The target is V-type ATP synthase subunit F from Ignicoccus.

Target sequence: MEEGKVYVITDDITCPLFRLIGASVVRTKDPEETMKALKELIKRPDVAMVMVSYDVAVGKEEEIRNLAAEISKPVITLIPGRVHKPPKLDPNKVLLRALGFG

Starting nanobody, numbered sequentially along its chain: QVQLVETGGGLVQAGGSLRLSCAASGNISSILAMGWFRQAPGKQRELVAAILSTGYTIYADSVKGRFTISRDNTKGSVYLQMNSLKPEDTAVYYCAARTFGDGRWLGGYWGRGTQVTVSS

The two are predicted to dock like this:
Amino acid sequence: MEEGKVYVITDDITCPLFRLIGASVVRTKDPEETMKALKELIKRPDVAMVMVSYDVAVGKEEEIRNLAAEISKPVITLIPGRVHKPPKLDPNKVLLRALGFG
Amino acid sequence: QVQLVETGGGLVQAGGSLRLSCAASGNISSILAMGWFRQAPGKQRELVAAILSTGYTIYADSVKGRFTISRDNTKGSVYLQMNSLKPEDTAVYYCAARTFGDGRWLGGYWGRGTQVTVSS
Repeated sequence: MEEGKVYVITDDITCPLFRLIGASVVRTKDPEETMKALKELIKRPDVAMVMVSYDVAVGKEEEIRNLAAEISKPVITLIPGRVHKPPKLDPNKVLLRALGFG
Repeated sequence: QVQLVETGGGLVQAGGSLRLSCAASGNISSILAMGWFRQAPGKQRELVAAILSTGYTIYADSVKGRFTISRDNTKGSVYLQMNSLKPEDTAVYYCAARTFGDGRWLGGYWGRGTQVTVSS
């Protein structure tokens, strides 16, 4: 993974995970706003990774996974939100996998 | 920039223990995650264990219950306590670090590796 900026797309700016990584936050209110923001970030050559909260991706999860599989940069991953958490999905484990540990 | 140096490898009989250490130098405050990989002859390098700066850990299924990863954030050191060693654990063990700072991914780093040999 090449050096570059890390973004989080979320409606919750207080999540401890975002503070751990110091990521730049793009605040969105719904999945359509999220897809617009994601598509703009993908175009930027200085972006290495985009994390997307499930809370702002409802109904767009598979579209986001397909996009993540199609492109190699930035790395795109879905992370658990406050409300929408897939079973057994731990945000720390997701972060480690995105960093190449899993 | 981070440099990693592994120590603690060697020859041990099956059922024995070893403790690996990895010392980081350079921009250690940028290290978000550290871990251990291993590579046996003719095999691909595989994850053994990893740890976040918060202390959160993951392990490969093959080592759960036998190996324990820990870290000292202030020294930039990571450790791997290996108990109940088996001949299948024979490999070169590599320390890895993933660095992040000021909202940026700064890169990944590898050590030179240390040989662990477990005799039957």

Every structure and binding outcome here comes from computation rather than experiment.

Q: Is I58A, in the binder's CDR2, predicted to help or hurt?

A: It hurts, and the modelled complex no longer has a reliable arrangement. In the starting design, Ile58 rests against the target's Leu96 and Phe101. Alanine's methyl group is probably too short to cover these hydrophobic side chains.

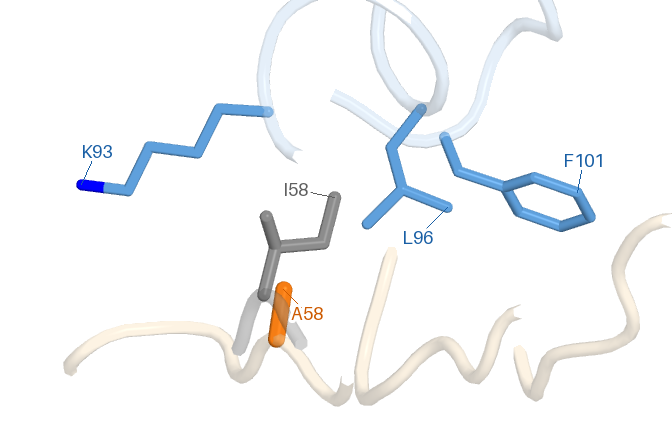
I58A beside target Lys93, Leu96 and Phe101, with the old side chain in gray, the new one in orange and target residues in blue. Each close-up shows one of several predicted models, with close polar atoms joined by dashes; a bond that most other predictions lack is treated as absent in the text.

Q: Could L32I, in CDR1, weaken the predicted interaction?

A: Unlikely; it should strengthen it. Leu32 lies against the target's Leu20 and Ile21, whereas Ile32 keeps only Leu20. Both side chains suit a hydrophobic helix surface, and the contacts do not explain the gain. L32I is carried forward into the best design so far.

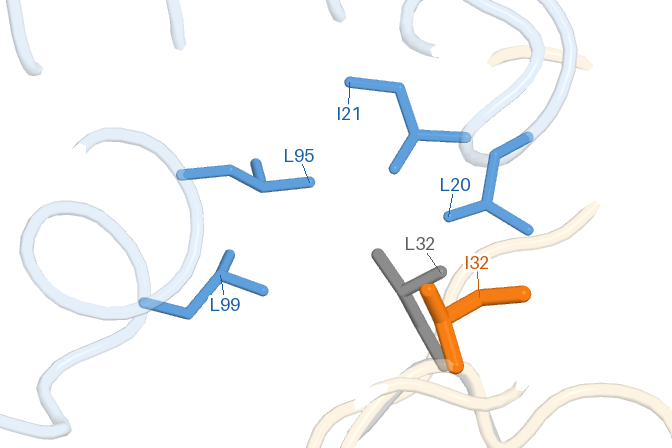
L32I with target Leu20, Ile21, Leu95 and Leu99.

Q: Rate G35N, in CDR1, for predicted binding: helps, hurts or neutral?

A: It hurts badly. The binder's Gly35 just grazes the target's Phe101, and with asparagine the binder cannot be placed with confidence. Glycine's lack of a side chain may be what leaves room for the ring.

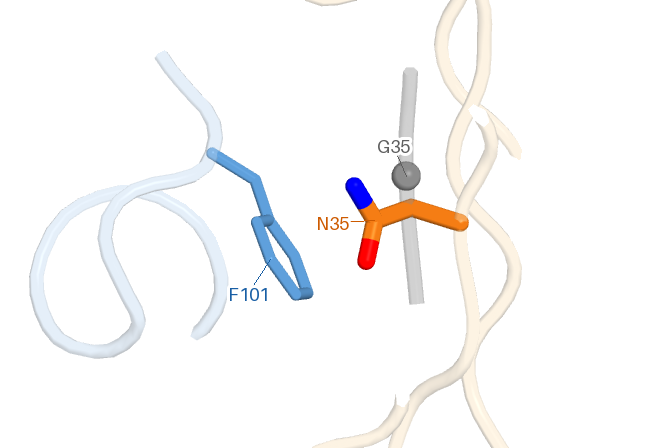
G35N next to target Phe101.

Q: Does L106H, in CDR3, help or hurt in the model?

A: It hurts. Leu106 leans on the target's Glu3, which histidine hardly reaches. Elsewhere, the binder's Ile32 moves from target Leu20 to Leu99, and its Trp105 picks up target Val6. With several contacts shifting, the cause is uncertain. Leucine stays.

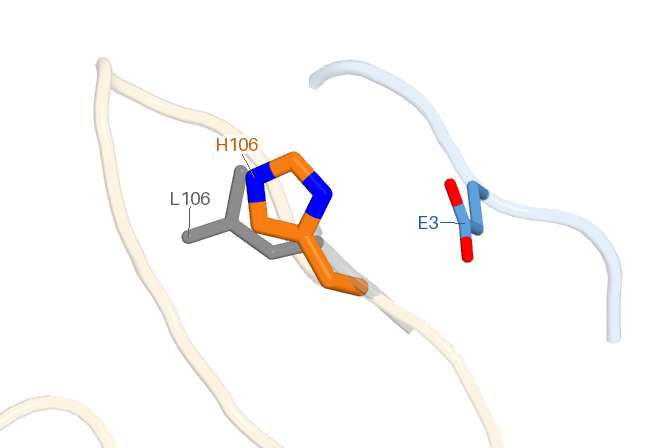
L106H next to target Glu3.

Q: Could A96M, at the base of CDR3, weaken the modelled interaction?

A: Unlikely; it should stay similar. Methionine meets the target's Phe101 as alanine does, perhaps fitting because it is flexible. Around it, the binder's Ile32 trades target Leu20 for Leu99, its Phe100 trades Leu99 for Gly22, and its Arg98 reaches Met1. The backbone hydrogen bond from binder Gly103 to target Val6 disappears. These shifts bring no net benefit, so Ala96 stays.

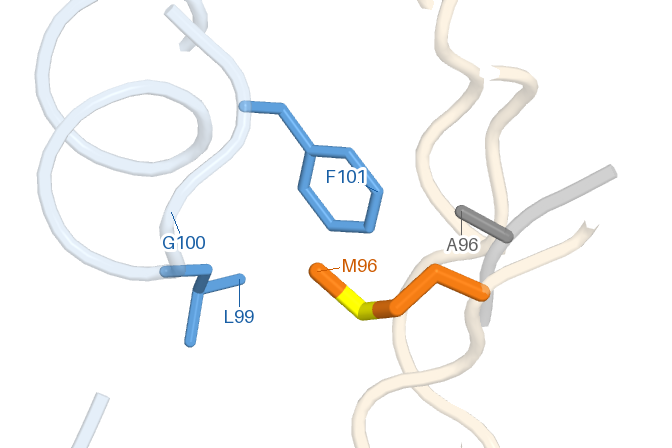
A96M with target Leu99, Gly100 and Phe101.

Q: Rate L52M in CDR2 together with G103N in CDR3: helps, hurts or neutral?

A: The pair is predicted to hurt badly, leaving no dependable binding geometry. In the best design so far, Leu52 sits against Asn92, Leu95 and Leu96 on a target helix, and Gly103 pairs its backbone with target Val6. Methionine may fit the helix less well, or asparagine may distort the loop; this trial cannot separate the two.

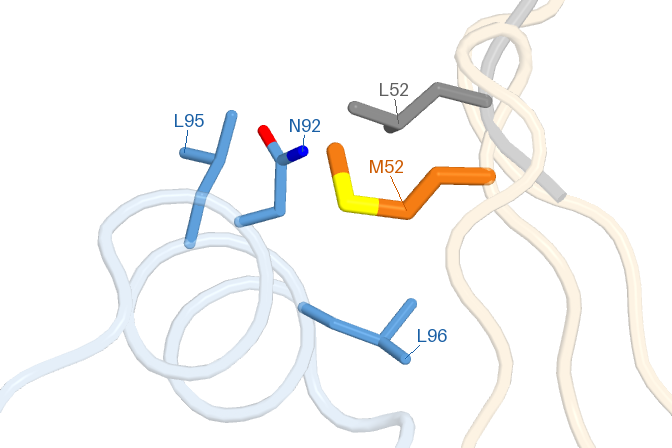
L52M with target Asn92, Leu95 and Leu96.

Q: Is F100G, in CDR3, expected to help or hurt?

A: It hurts severely. The binder's Phe100 now spans the target's Val6, Ile21 and Leu99, and the glycine variant yields no convincing complex. Removing the ring probably leaves this hydrophobic patch uncovered and may also loosen the loop.

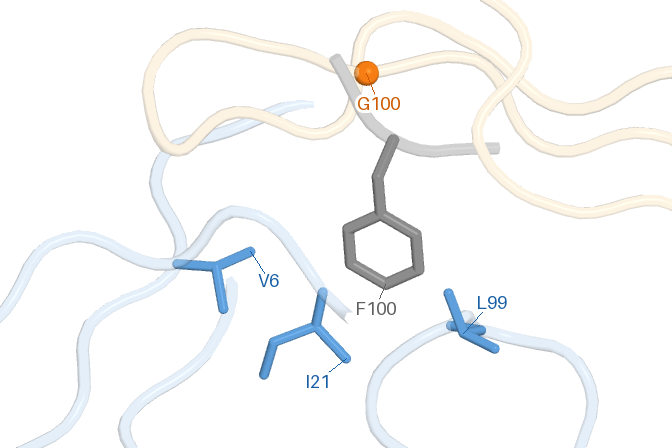
F100G with target Val6, Ile21 and Leu99.

Q: Could G35L in CDR1, combined with A50L in CDR2, weaken predicted binding?

A: Yes, it likely weakens it a great deal, and the binder's placement becomes uncertain. Its Ala50 touches the target's Phe101, and its Gly35 lies at the edge of that ring. Leucine is chemically suited to phenylalanine, but these additions may fill the space the ring needs. Neither can be blamed individually.

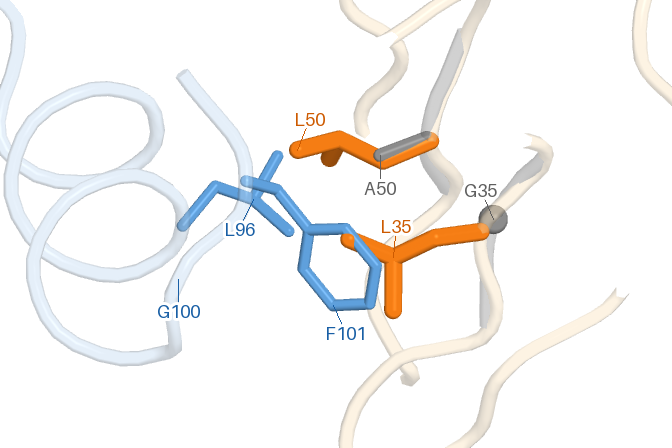
A50L and G35L laid onto the earlier design's pose, with target Leu96, Gly100 and Phe101.

Q: Rate W105F, in CDR3, for predicted binding: helps, hurts or neutral?

A: It helps greatly. Trp105 contacts the target's Met1, Glu3, Ala48 and Leu99. Phe105 keeps Met1, Leu99 and the backbone hydrogen bond to target Gly4, while exchanging Glu3 and Ala48 for Glu2. The binder's Leu106 also leaves target Glu3, so that contact is evidently dispensable. The smaller, wholly nonpolar ring may settle more easily between the target's N-terminus and Leu99. W105F joins L32I in the best design so far.

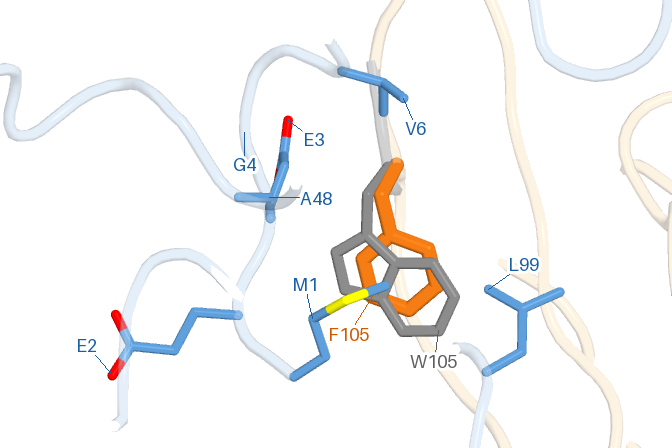
W105F with target Met1, Glu2, Glu3, Gly4, Val6, Ala48 and Leu99.

Q: Do Y56F in CDR2 and F100Y in CDR3 together help or hurt in the model?

A: They hurt badly, and no trustworthy pose emerges. The binder's Tyr56 hydrogen-bonds to target Asp90 and lies along Asp90, Asn92, Lys93 and Leu96. Phenylalanine there gives up the hydroxyl, while tyrosine at binder position 100 brings one to the target's nonpolar Val6, Ile21 and Leu99. Burying that hydroxyl could be costly, but neither substitution is tested alone.

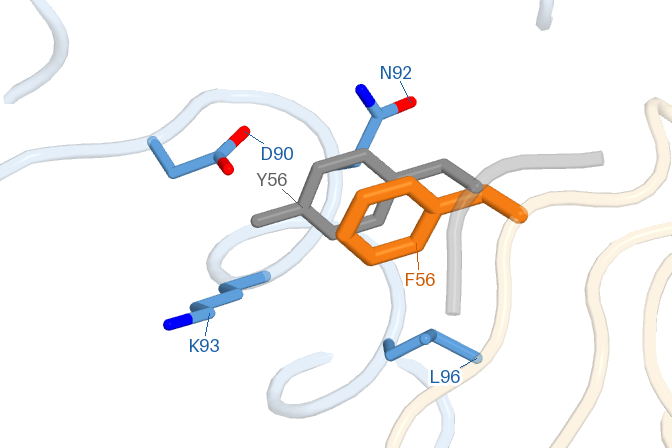
Y56F with target Asp90, Asn92, Lys93 and Leu96.

Q: Could Y56Q weaken the predicted interaction?

A: Yes, it likely weakens it sharply, leaving the complex poorly defined. Glutamine can form hydrogen bonds, but it lacks the broad face that the binder's Tyr56 lays across target Asp90, Asn92, Lys93 and Leu96. This suggests that the aromatic surface matters more than polarity alone.

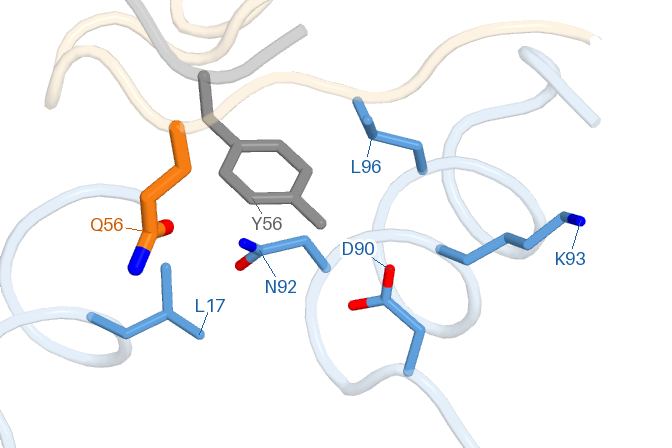
Y56Q with target Leu17, Asp90, Asn92, Lys93 and Leu96.

Q: Rate G35E for predicted binding: helps, hurts or neutral?

A: It hurts badly, with no reliable placement of the binder. Glutamate adds bulk and charge where Gly35 only brushes the target's Phe101. Since amide, hydrophobic and acidic replacements all fare poorly here, although leucine is tried only in a pair, lack of space is the simplest inference.

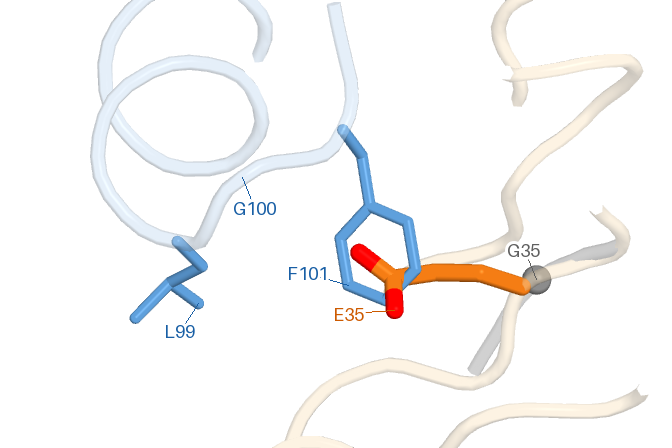
G35E laid onto the earlier design's pose, with target Leu99, Gly100 and Phe101.

Q: Is R98W, in CDR3, predicted to help or hurt?

A: It hurts greatly, and the model cannot settle on a complex. The binder's Arg98 lies against target Leu99 and Phe101 and hydrogen-bonds to the backbone of Leu99. Arginine offers a flexible nonpolar stem with a hydrogen-bonding tip, a combination that rigid tryptophan probably cannot reproduce here.

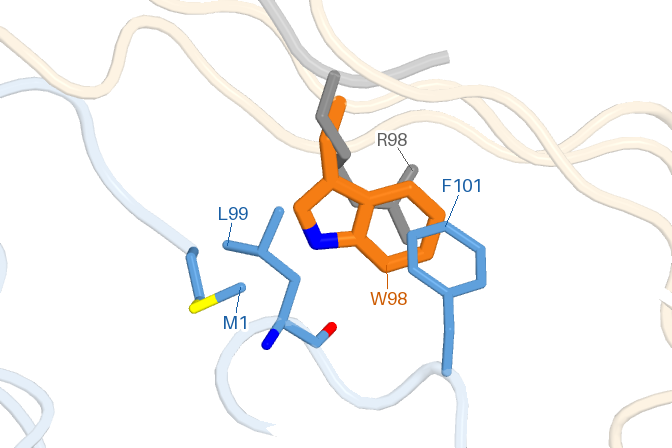
R98W with target Met1, Leu99 and Phe101.

Q: Could R104F, in CDR3, weaken the modelled interaction?

A: Yes, it likely weakens it substantially. Arg104 forms a salt bridge with the target's Glu3 and rests on Gly4 and Lys5. Phe104 instead meets target Gly22 and Ala23 and takes over the backbone hydrogen bond to Val6 from binder Gly103. The binder's Arg98 gains target Met1 and a hydrogen bond to the Glu2 backbone, its Phe100 leaves Leu99, and its Ile32 swaps Leu20 for Leu99. Losing the charge pair and shifting the loop along the target strand plausibly explain the drop.

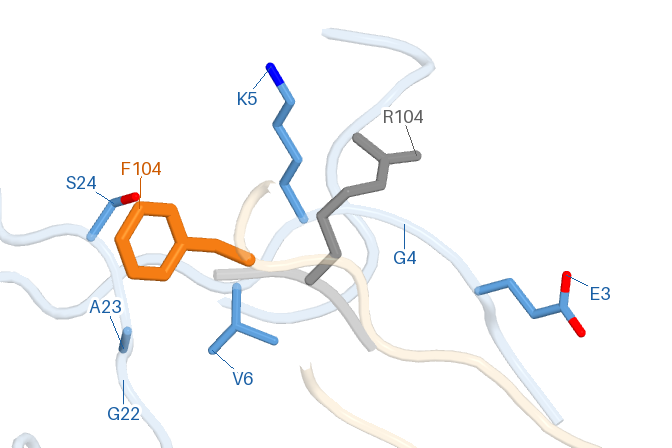
R104F with target Glu3, Gly4, Lys5, Val6, Gly22, Ala23 and Ser24.

Q: Rate F105Y for predicted binding: helps, hurts or neutral?

A: It hurts badly. Tyr105 hydrogen-bonds to the target's Glu3 and touches Glu3 and Gly4, but loses phenylalanine's contacts with Met1, Glu2 and Leu99 and its backbone bond to Gly4. The binder's Gly103 loses its bond to target Val6, and its Ile32, Arg98 and Phe100 shift as they do with R104F. The hydroxyl seems to draw the ring away from its hydrophobic seat, at a cost the new hydrogen bonds do not repay.

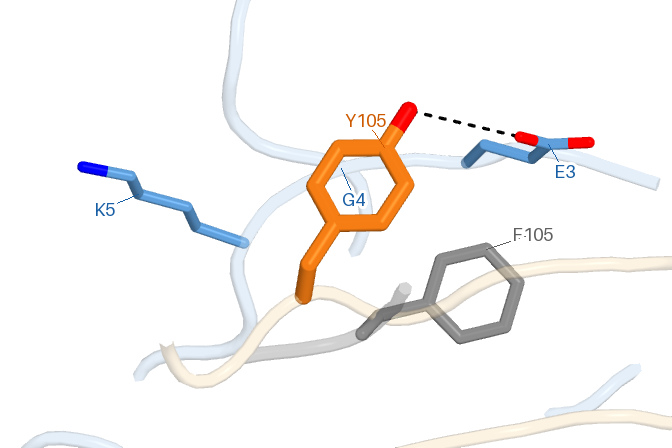
F105Y with target Glu3, Gly4 and Lys5, the old binder laid onto the new pose.

Q: Is F100W expected to help or hurt?

A: It hurts severely, leaving no credible pose. Tryptophan is aromatic like the binder's Phe100, but may be too large for the space among target Val6, Ile21 and Leu99. Together with the glycine result, this suggests a site with a narrow size preference.

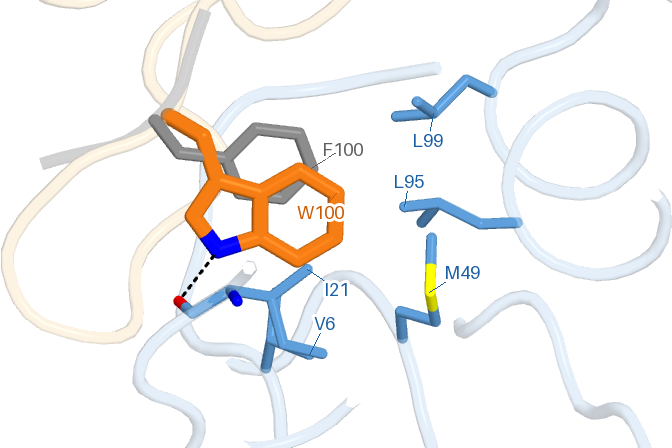
F100W with target Val6, Ile21, Met49, Leu95 and Leu99.

Q: Could A96F weaken the predicted interaction?

A: Yes, it likely weakens it greatly, and the binder has no well-defined position. Its Ala96 borders the target's Phe101. Methionine is tolerated here, so the trouble is probably a broad, rigid ring that cannot bend out of the way.

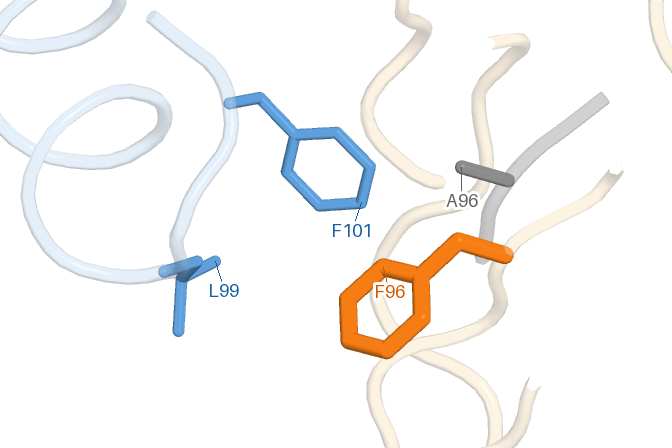
A96F with target Leu99 and Phe101.

Q: Rate Y56W together with A96S for predicted binding: helps, hurts or neutral?

A: The pair helps. The binder's Trp56 keeps tyrosine's contacts with target Asp90, Asn92, Lys93 and Leu96 but drops the hydrogen bond to Asp90, so that bond appears unnecessary. Its Ser96 only skims target Phe101, where alanine sat against it. The larger ring may cover the helix better, or serine may ease the fit around Phe101; the credit cannot be divided. Both substitutions are carried forward.

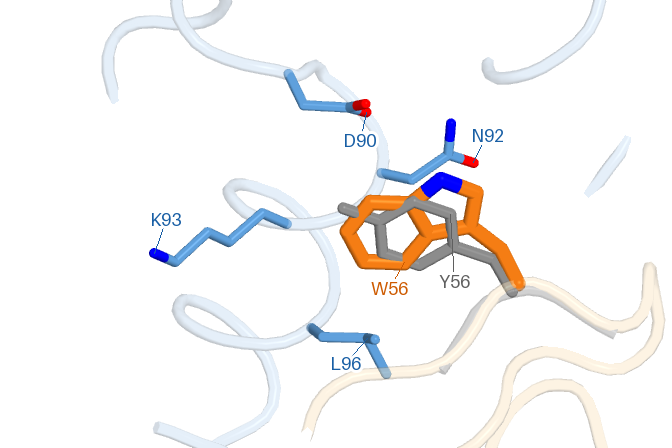
Y56W with target Asp90, Asn92, Lys93 and Leu96.

Q: Do R98H and F100N together help or hurt in the model?

A: They hurt badly, and the complex cannot be modelled with confidence. Histidine may be too short to make Arg98's hydrogen bond to the target's Leu99 backbone, and asparagine is a small, polar substitute for the ring that covers target Val6, Ile21 and Leu99. Either or both could be responsible.

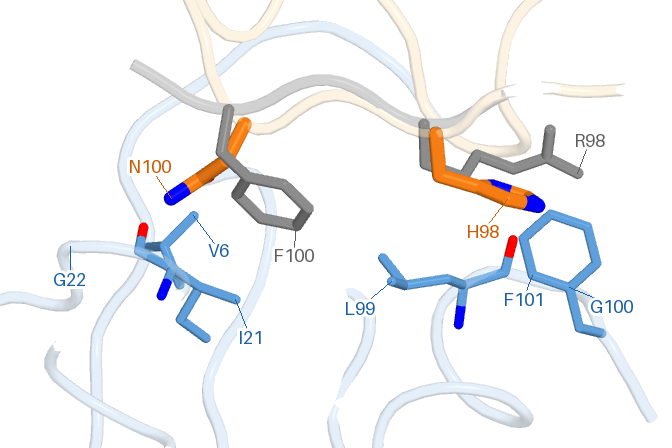
R98H and F100N laid onto the earlier design's pose, with target Val6, Ile21, Gly22, Leu99, Gly100 and Phe101.

The best design overall carries L32I, Y56W, A96S and W105F. It is predicted to bind far better than the starting nanobody, and its interface is modelled with confidence.

Final sequence: QVQLVETGGGLVQAGGSLRLSCAASGNISSIIAMGWFRQAPGKQRELVAAILSTGWTIYADSVKGRFTISRDNTKGSVYLQMNSLKPEDTAVYYCSARTFGDGRFLGGYWGRGTQVTVSS

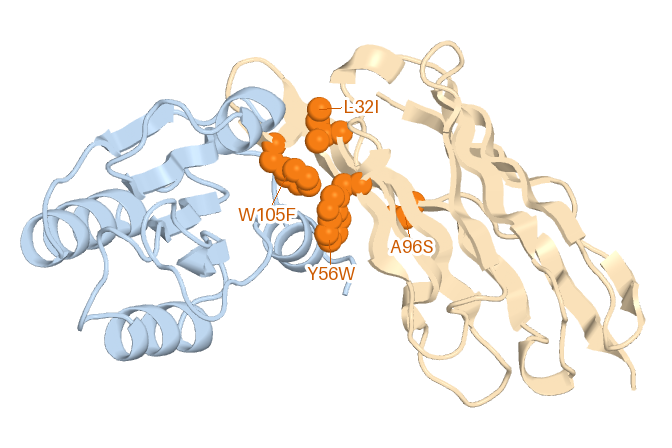
The whole final complex, with the target in pale blue, the binder in pale orange and the side chains that differ from the start as orange spheres.

The predictions favor a binder that leaves a roomy hydrophobic pocket for the target's Phe101. Binder Ala33, Phe37, Leu47, Ala50 and Ile58 line it, with glycine at 35 and a small or flexible residue at 96. Along the target helix from Asn92 to Leu99, they favor binder Leu52, a broad aromatic ring at 56, and Arg98 bonding to the Leu99 backbone. Binder Ile32 and Thr54 cover target Leu20.

In CDR3, the preferred residues are phenylalanine at 100 against target Val6, Ile21 and Leu99, arginine at 104 paired with target Glu3, and phenylalanine at 105 against target Met1 and Leu99. Binder Gly103 and Phe105 hold the target's first strand through backbone hydrogen bonds, and leucine is preferred to histidine at 106.

The predictions argue against crowding target Phe101, shrinking binder Ile58, resizing binder Phe100, replacing either interface arginine with an aromatic ring, and trading hydrophobic fit for a hydrogen bond at binder position 105.